Researcher: The target is a bacterial anti-sigma factor antagonist: MENKLKVKVSLIDDKICVLTIFGELTIFSNDFDLFVKEVNAYMKMGIFRFILDLTNLNYIDSSGIGVIIRLATNASKHNTKIITICNNAQVLRIFSVSNIDKILKFVKSVNEGLEFYNNDQGVSQ

The starting binder is a nanobody: DVQLVESGGGLVHPGGSLRLSCAASGRTSGLKGMGWFRQAPGKDREFVAAIVLNSDIEYYADSVQGRFTISRDNDKNSVYLQMNSLKPEDTAVYYCAASLSPLLLPLRGVYDYWGRGTQVTVSS

Which part of the target are we looking at?

Modeller: A strand running from Leu5 to Ile12, the loop residues Lys4 and Asp31, and a helix face carrying Leu34, Phe35, Lys37, Glu38, Ala41, Tyr42 and Met45. Numbering is sequential along each chain and follows no antibody scheme. Every structure and outcome here is computed, and none comes from an assay.

Researcher: In the computational model, does S55L in CDR2 tighten or loosen the complex?

Modeller: The starting design has no reliable placement on the target, so Ser55 has no known partners. The substitution loosens the modelled complex. The placement remains uncertain, so contacts cannot say why.

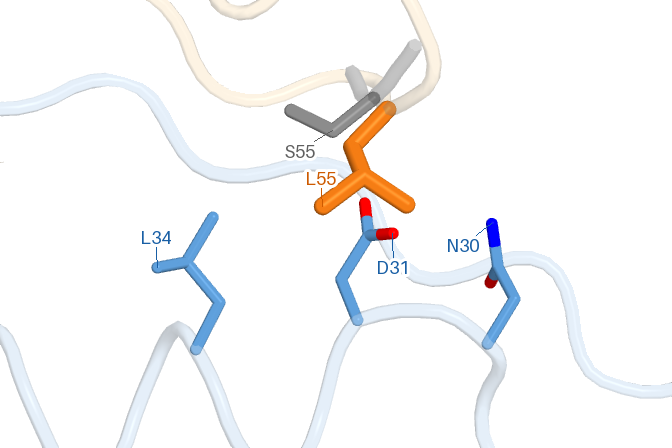
S55L near target Asn30, Asp31 and Leu34, with the old side chain in gray, the new one in orange and target residues in blue. These views use one predicted model apiece and draw its polar contacts as dashes; the discussion ignores those that don't recur across predictions.

Researcher: Suppose someone swapped in Y59I in CDR2 and P106F in CDR3. Would that be an upgrade?

Modeller: Neither Tyr59 nor Pro106 has dependable contacts to compare with. The pair is predicted to be more of a wash. The binder still finds no settled position, and the two effects cannot be separated.

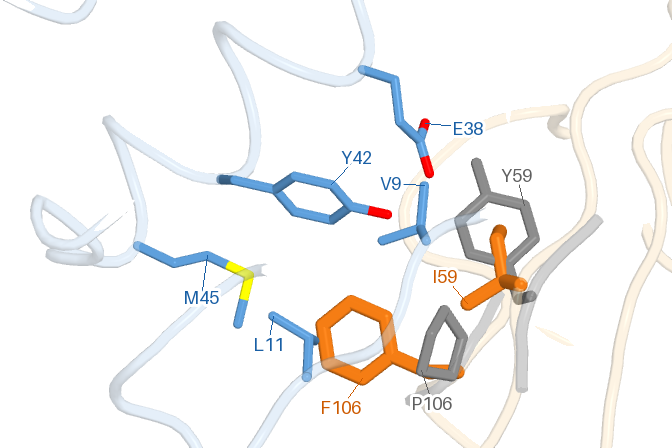
Y59I and P106F, with target Val9, Leu11, Glu38, Tyr42 and Met45.

Researcher: What happens to affinity when L103R is introduced into CDR3?

Modeller: Leu103's partners are likewise undefined. Predicted affinity falls. A hydrophobic side chain becomes a charged one, but there is no trustworthy complex to interpret it in.

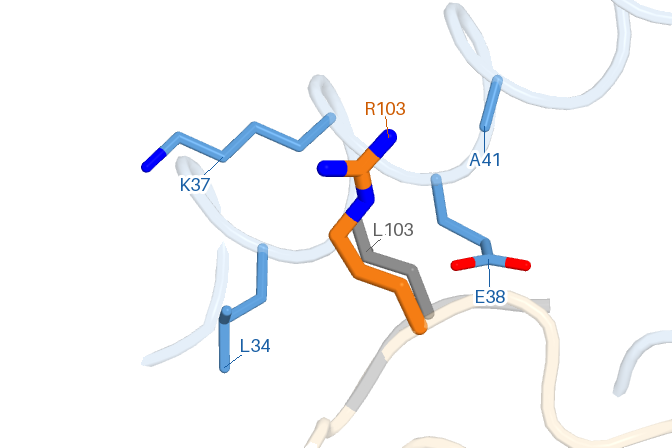
L103R, with target Leu34, Lys37, Glu38 and Ala41.

Researcher: Do P102D and L104G together tighten or loosen the complex?

Modeller: Pro102 and Leu104 also lie in CDR3, with no assignable contacts. The modelled complex loosens, and its geometry stays uncertain. Losing a rigid ring or a hydrophobic side chain could be responsible. The start remains the best design so far.

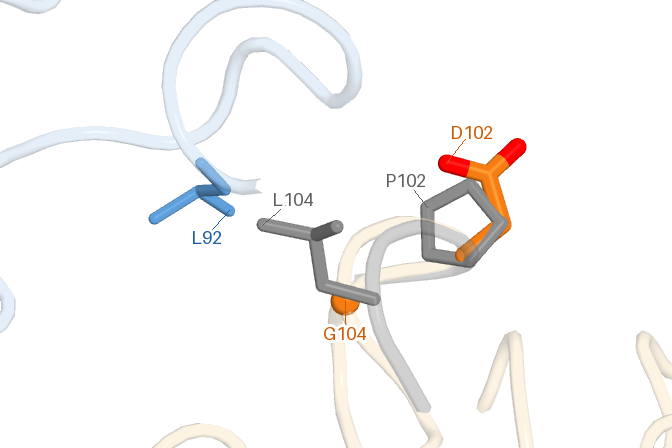
P102D and L104G near target Leu92, with the old binder laid onto the new pose.

Researcher: Would P106N alone be an upgrade?

Modeller: Pro106 has no established partner. Yes, this is a large predicted upgrade, and it is carried forward. The binder now takes a definite position, with Asn106 hydrogen bonding to target Tyr42. That bond may anchor CDR3, and removing proline's backbone restriction may also help.

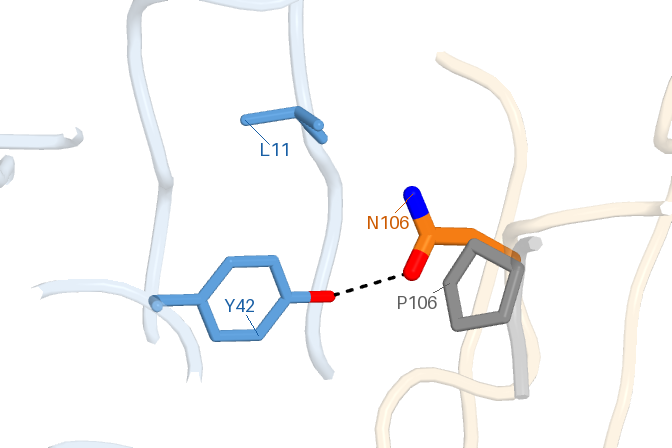
P106N, with target Leu11 and Tyr42.

Researcher: What happens to affinity when N54G and D56E are added in CDR2?

Modeller: Asn54 only grazes target Asp31. Asp56 rests against target Lys6, pairs backbone to backbone with Val7 and has a backbone hydrogen bond to Asp31. Predicted affinity rises, and both substitutions join the best design so far. Gly54 and Glu56 keep those contacts, while binder Val52 now meets target Leu34. The loop may seat better, though neither substitution can take the credit alone.

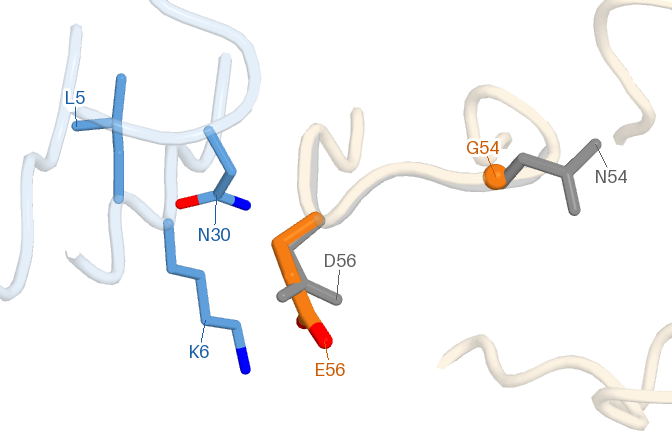
N54G and D56E, with target Leu5, Lys6 and Asn30.

Researcher: Does L104S tighten or loosen that complex?

Modeller: Leu104 lies against Ala41, Tyr42 and Met45 on the target helix and makes a backbone hydrogen bond to Glu38. The modelled complex loosens greatly. Serine keeps the bond but loses the packing, probably because it is too small and polar to cover this hydrophobic patch.

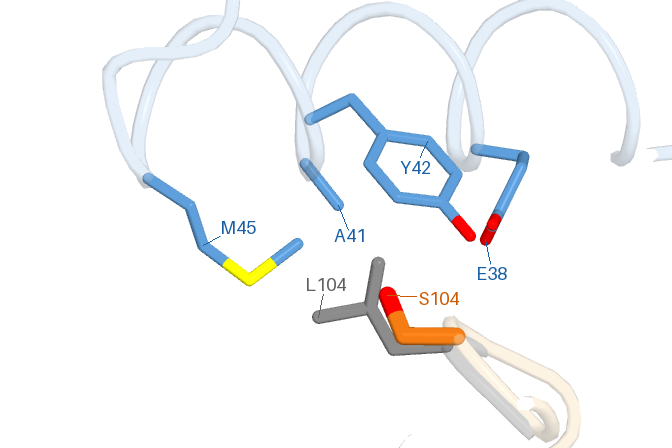
L104S, with target Glu38, Ala41, Tyr42 and Met45.

Researcher: Suppose someone swapped in S55Y. An upgrade?

Modeller: Ser55 just brushes target Asp31 and Leu34. No, a predicted downgrade. Tyrosine packs against both, so more contact is not necessarily better. The ring may crowd the loop or keep water from the target's aspartate.

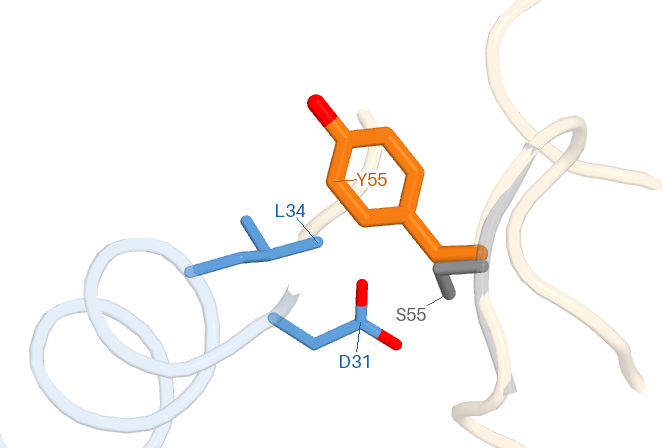
S55Y, with target Asp31 and Leu34.

Researcher: What does E56I do to affinity?

Modeller: Glu56 leans on target Lys6, with backbone hydrogen bonds to Val7 and Asp31. Computed affinity falls. Isoleucine touches target Leu5 and Lys6 but loses both bonds. Binder Ser55 gains a hydrogen bond to target Asp31, while binder Val52 leaves target Leu34. A side chain branched so near the backbone may disturb the pairing with the target strand.

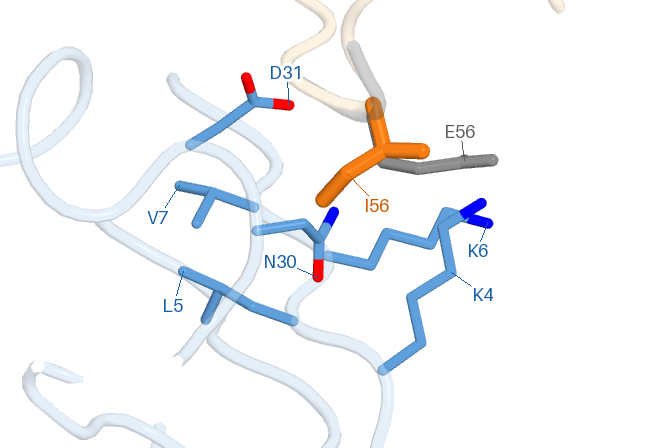
E56I, with target Lys4, Leu5, Lys6, Val7, Asn30 and Asp31.

Researcher: Does G54A tighten or loosen the complex?

Modeller: Gly54 makes only glancing contact with target Asp31. The modelled complex becomes much looser. Alanine's contact is just as faint, so contacts don't explain it. The loop may favor a backbone shape that glycine adopts more easily.

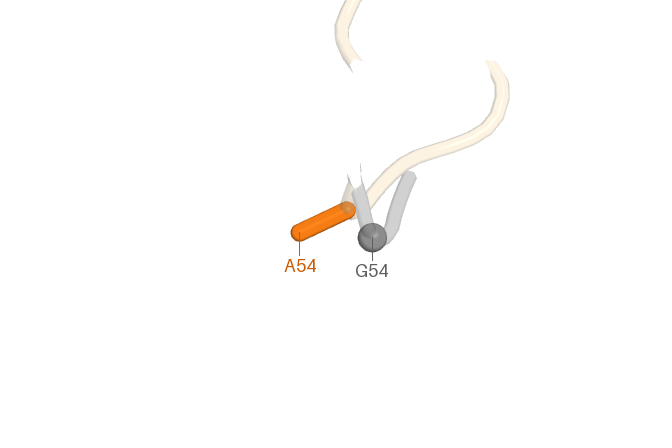
G54A, with no target residue close enough to be drawn.

Researcher: Would S55E together with L103F be an upgrade?

Modeller: Ser55 skims target Asp31 and Leu34, and Leu103 sits against target Lys37 and Glu38. No, a severe predicted downgrade, and the binder can no longer be placed reliably. Glutamate might repel target Asp31, or phenylalanine might fit the helix poorly. This variant cannot distinguish the two.

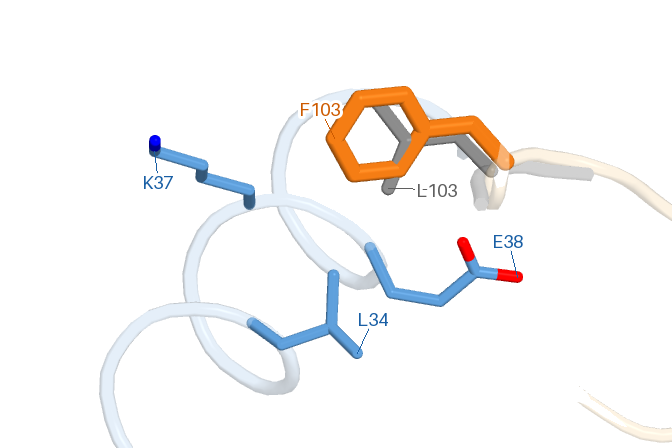
L103F, with target Leu34, Lys37 and Glu38.

Researcher: What happens to affinity with Y59F?

Modeller: Tyr59 contacts target Val9 and Glu38 and hydrogen bonds to that glutamate. Predicted affinity rises, and Y59F joins the best design so far. Phenylalanine gives up the bond but keeps the packing and reaches target Tyr42, which binder Asn106 now packs against too. Removing the hydroxyl plausibly lets the ring settle better between strand and helix.

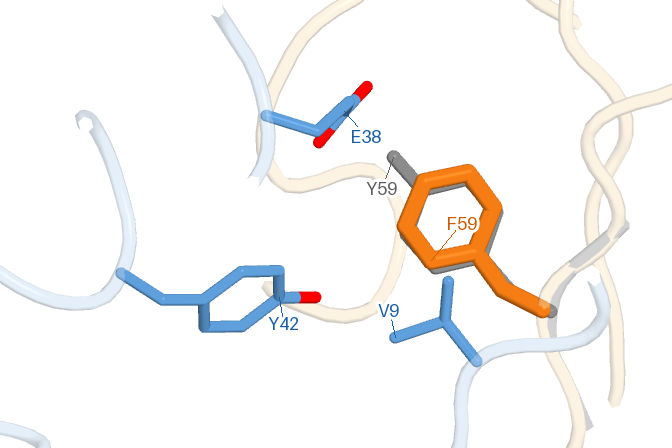
Y59F, with target Val9, Glu38 and Tyr42.

Researcher: Does L104V tighten or loosen this complex?

Modeller: Leu104 covers target Ala41, Tyr42 and Met45. The answer is neither, as the modelled complex is about as tight as before. Valine loses Ala41 but keeps the others and the backbone bond to target Glu38, which seems to be enough. Leucine stays.

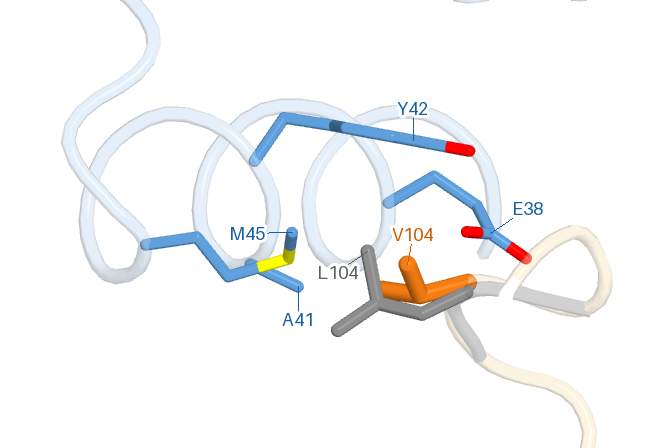
L104V, with target Glu38, Ala41, Tyr42 and Met45.

Researcher: Suppose someone swapped in N106D. Would binding improve?

Modeller: Asn106 both hydrogen bonds to target Tyr42 and rests against it. The prediction is a wash, so asparagine stays. Aspartate preserves both interactions, suggesting that size and hydrogen bonding matter more here than charge.

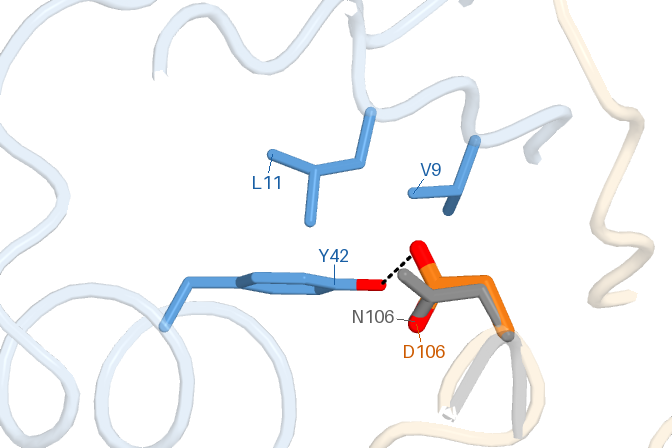
N106D, with target Val9, Leu11 and Tyr42.

Researcher: What happens to affinity when I57F and N106Y are introduced together?

Modeller: Ile57, in CDR2, touches target Val7 and Leu34, while Asn106 holds target Tyr42. Predicted affinity falls steeply. Phe57 adds target Leu5, Asp31, Phe35 and Glu38 to its partners, and Tyr106 packs against target Leu11 and Tyr42 without the hydrogen bond. Elsewhere, binder Glu56 loses its bond to target Asp31, and binder Phe59 and Leu107 part from target Tyr42 and Met45, respectively. The added bulk may wedge the surfaces apart, but neither ring can be singled out.

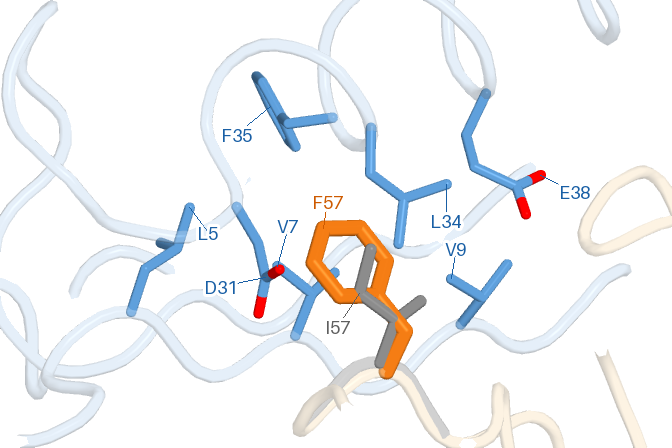
I57F, with target Leu5, Val7, Val9, Asp31, Leu34, Phe35 and Glu38.

Researcher: Does L104G on its own tighten or loosen the complex?

Modeller: Leu104 occupies the target's Ala41, Tyr42 and Met45 patch. The modelled complex loosens sharply. Glycine retains only the backbone bond to target Glu38, and binder Asn106 stops packing against target Tyr42. The patch is probably left bare, and CDR3 may become more mobile.

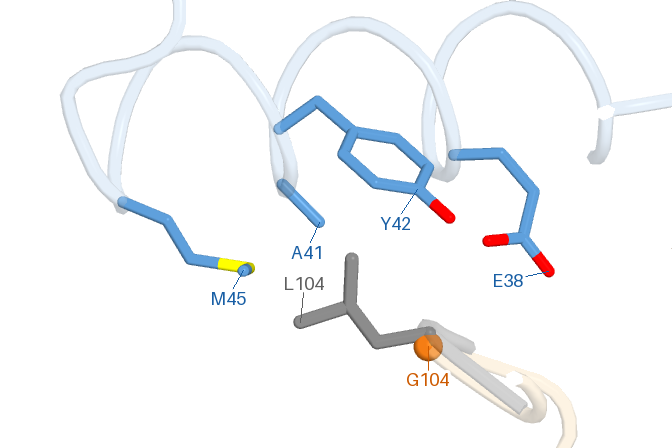
L104G, with target Glu38, Ala41, Tyr42 and Met45.

Researcher: Would F59W be an upgrade?

Modeller: Phe59 nestles among target Val9, Glu38 and Tyr42. No, a large predicted downgrade. Tryptophan touches the same residues, but binder Asn106 loses its packing against target Tyr42. That small change hardly explains so large an effect, though the bigger ring may crowd its neighbours.

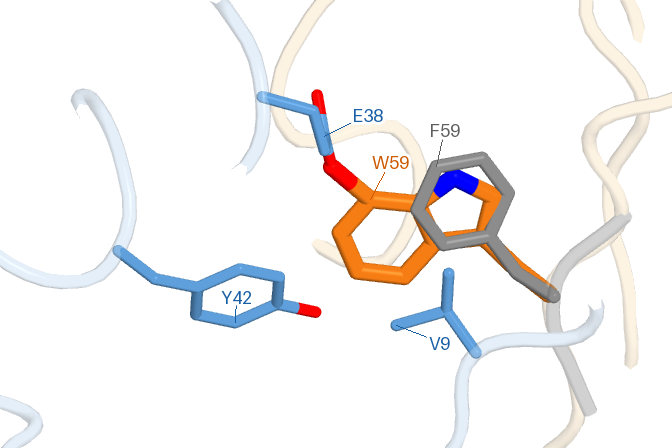
F59W, with target Val9, Glu38 and Tyr42.

Researcher: What does L104S do to affinity now that the binder carries Phe59?

Modeller: Leu104 still lies on target Ala41, Tyr42 and Met45. Predicted affinity falls, though less steeply than in the earlier comparison. Serine again keeps only the backbone bond to target Glu38, which supports a need for hydrophobic packing here.

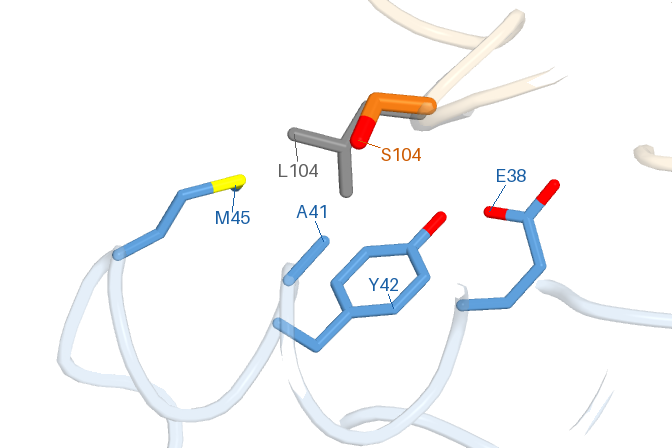
L104S, with target Glu38, Ala41, Tyr42 and Met45.

Researcher: Which design comes out best overall?

Modeller: The one carrying N54G, D56E, Y59F and P106N. Its interface is modelled with confidence, and it is predicted to bind far better than the start.

Its sequence is: DVQLVESGGGLVHPGGSLRLSCAASGRTSGLKGMGWFRQAPGKDREFVAAIVLGSEIEFYADSVQGRFTISRDNDKNSVYLQMNSLKPEDTAVYYCAASLSPLLLNLRGVYDYWGRGTQVTVSS

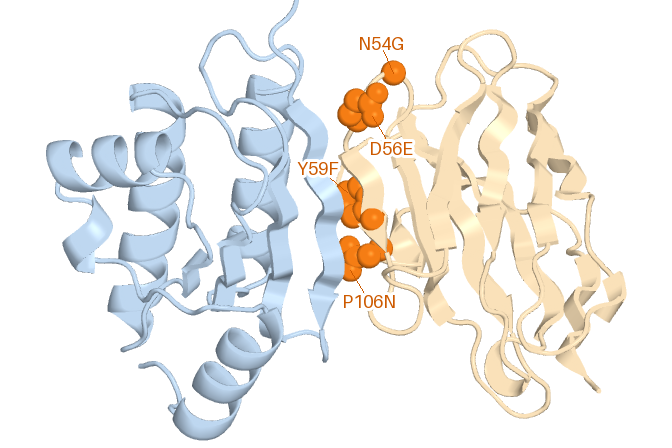
The whole final complex, with the target in pale blue, the binder in pale orange and the side chains that differ from the start as orange spheres.

Researcher: What does this target want from a binder?

Modeller: The predictions favor backbone pairing along its strand and hydrophobic packing on its helix. Binder Glu56, Glu58 and framework Tyr60 pair with the backbone of target Val7 and Val9, and the two glutamates form salt bridges with target Lys4 and Lys6, respectively. On the helix, binder Val52, Ile57 and Pro102 gather around target Leu34, binder Leu103 meets target Lys37 and Glu38, and binder Leu107 meets target Met45.

The clearest preferences surround target Tyr42. There the predictions favor phenylalanine at binder position 59, an aliphatic side chain such as leucine or valine at 104, and a short hydrogen bonding one, asparagine or aspartate, at 106. In the CDR2 loop they favor keeping Gly54, Ser55 and Glu56.

They argue against serine or glycine at 104, tryptophan at 59, alanine at 54, bulky residues at 55, isoleucine at 56, arginine at 103, and aromatic rings at 57 and 106 together. In these models, a close fit counts for more than extra contact.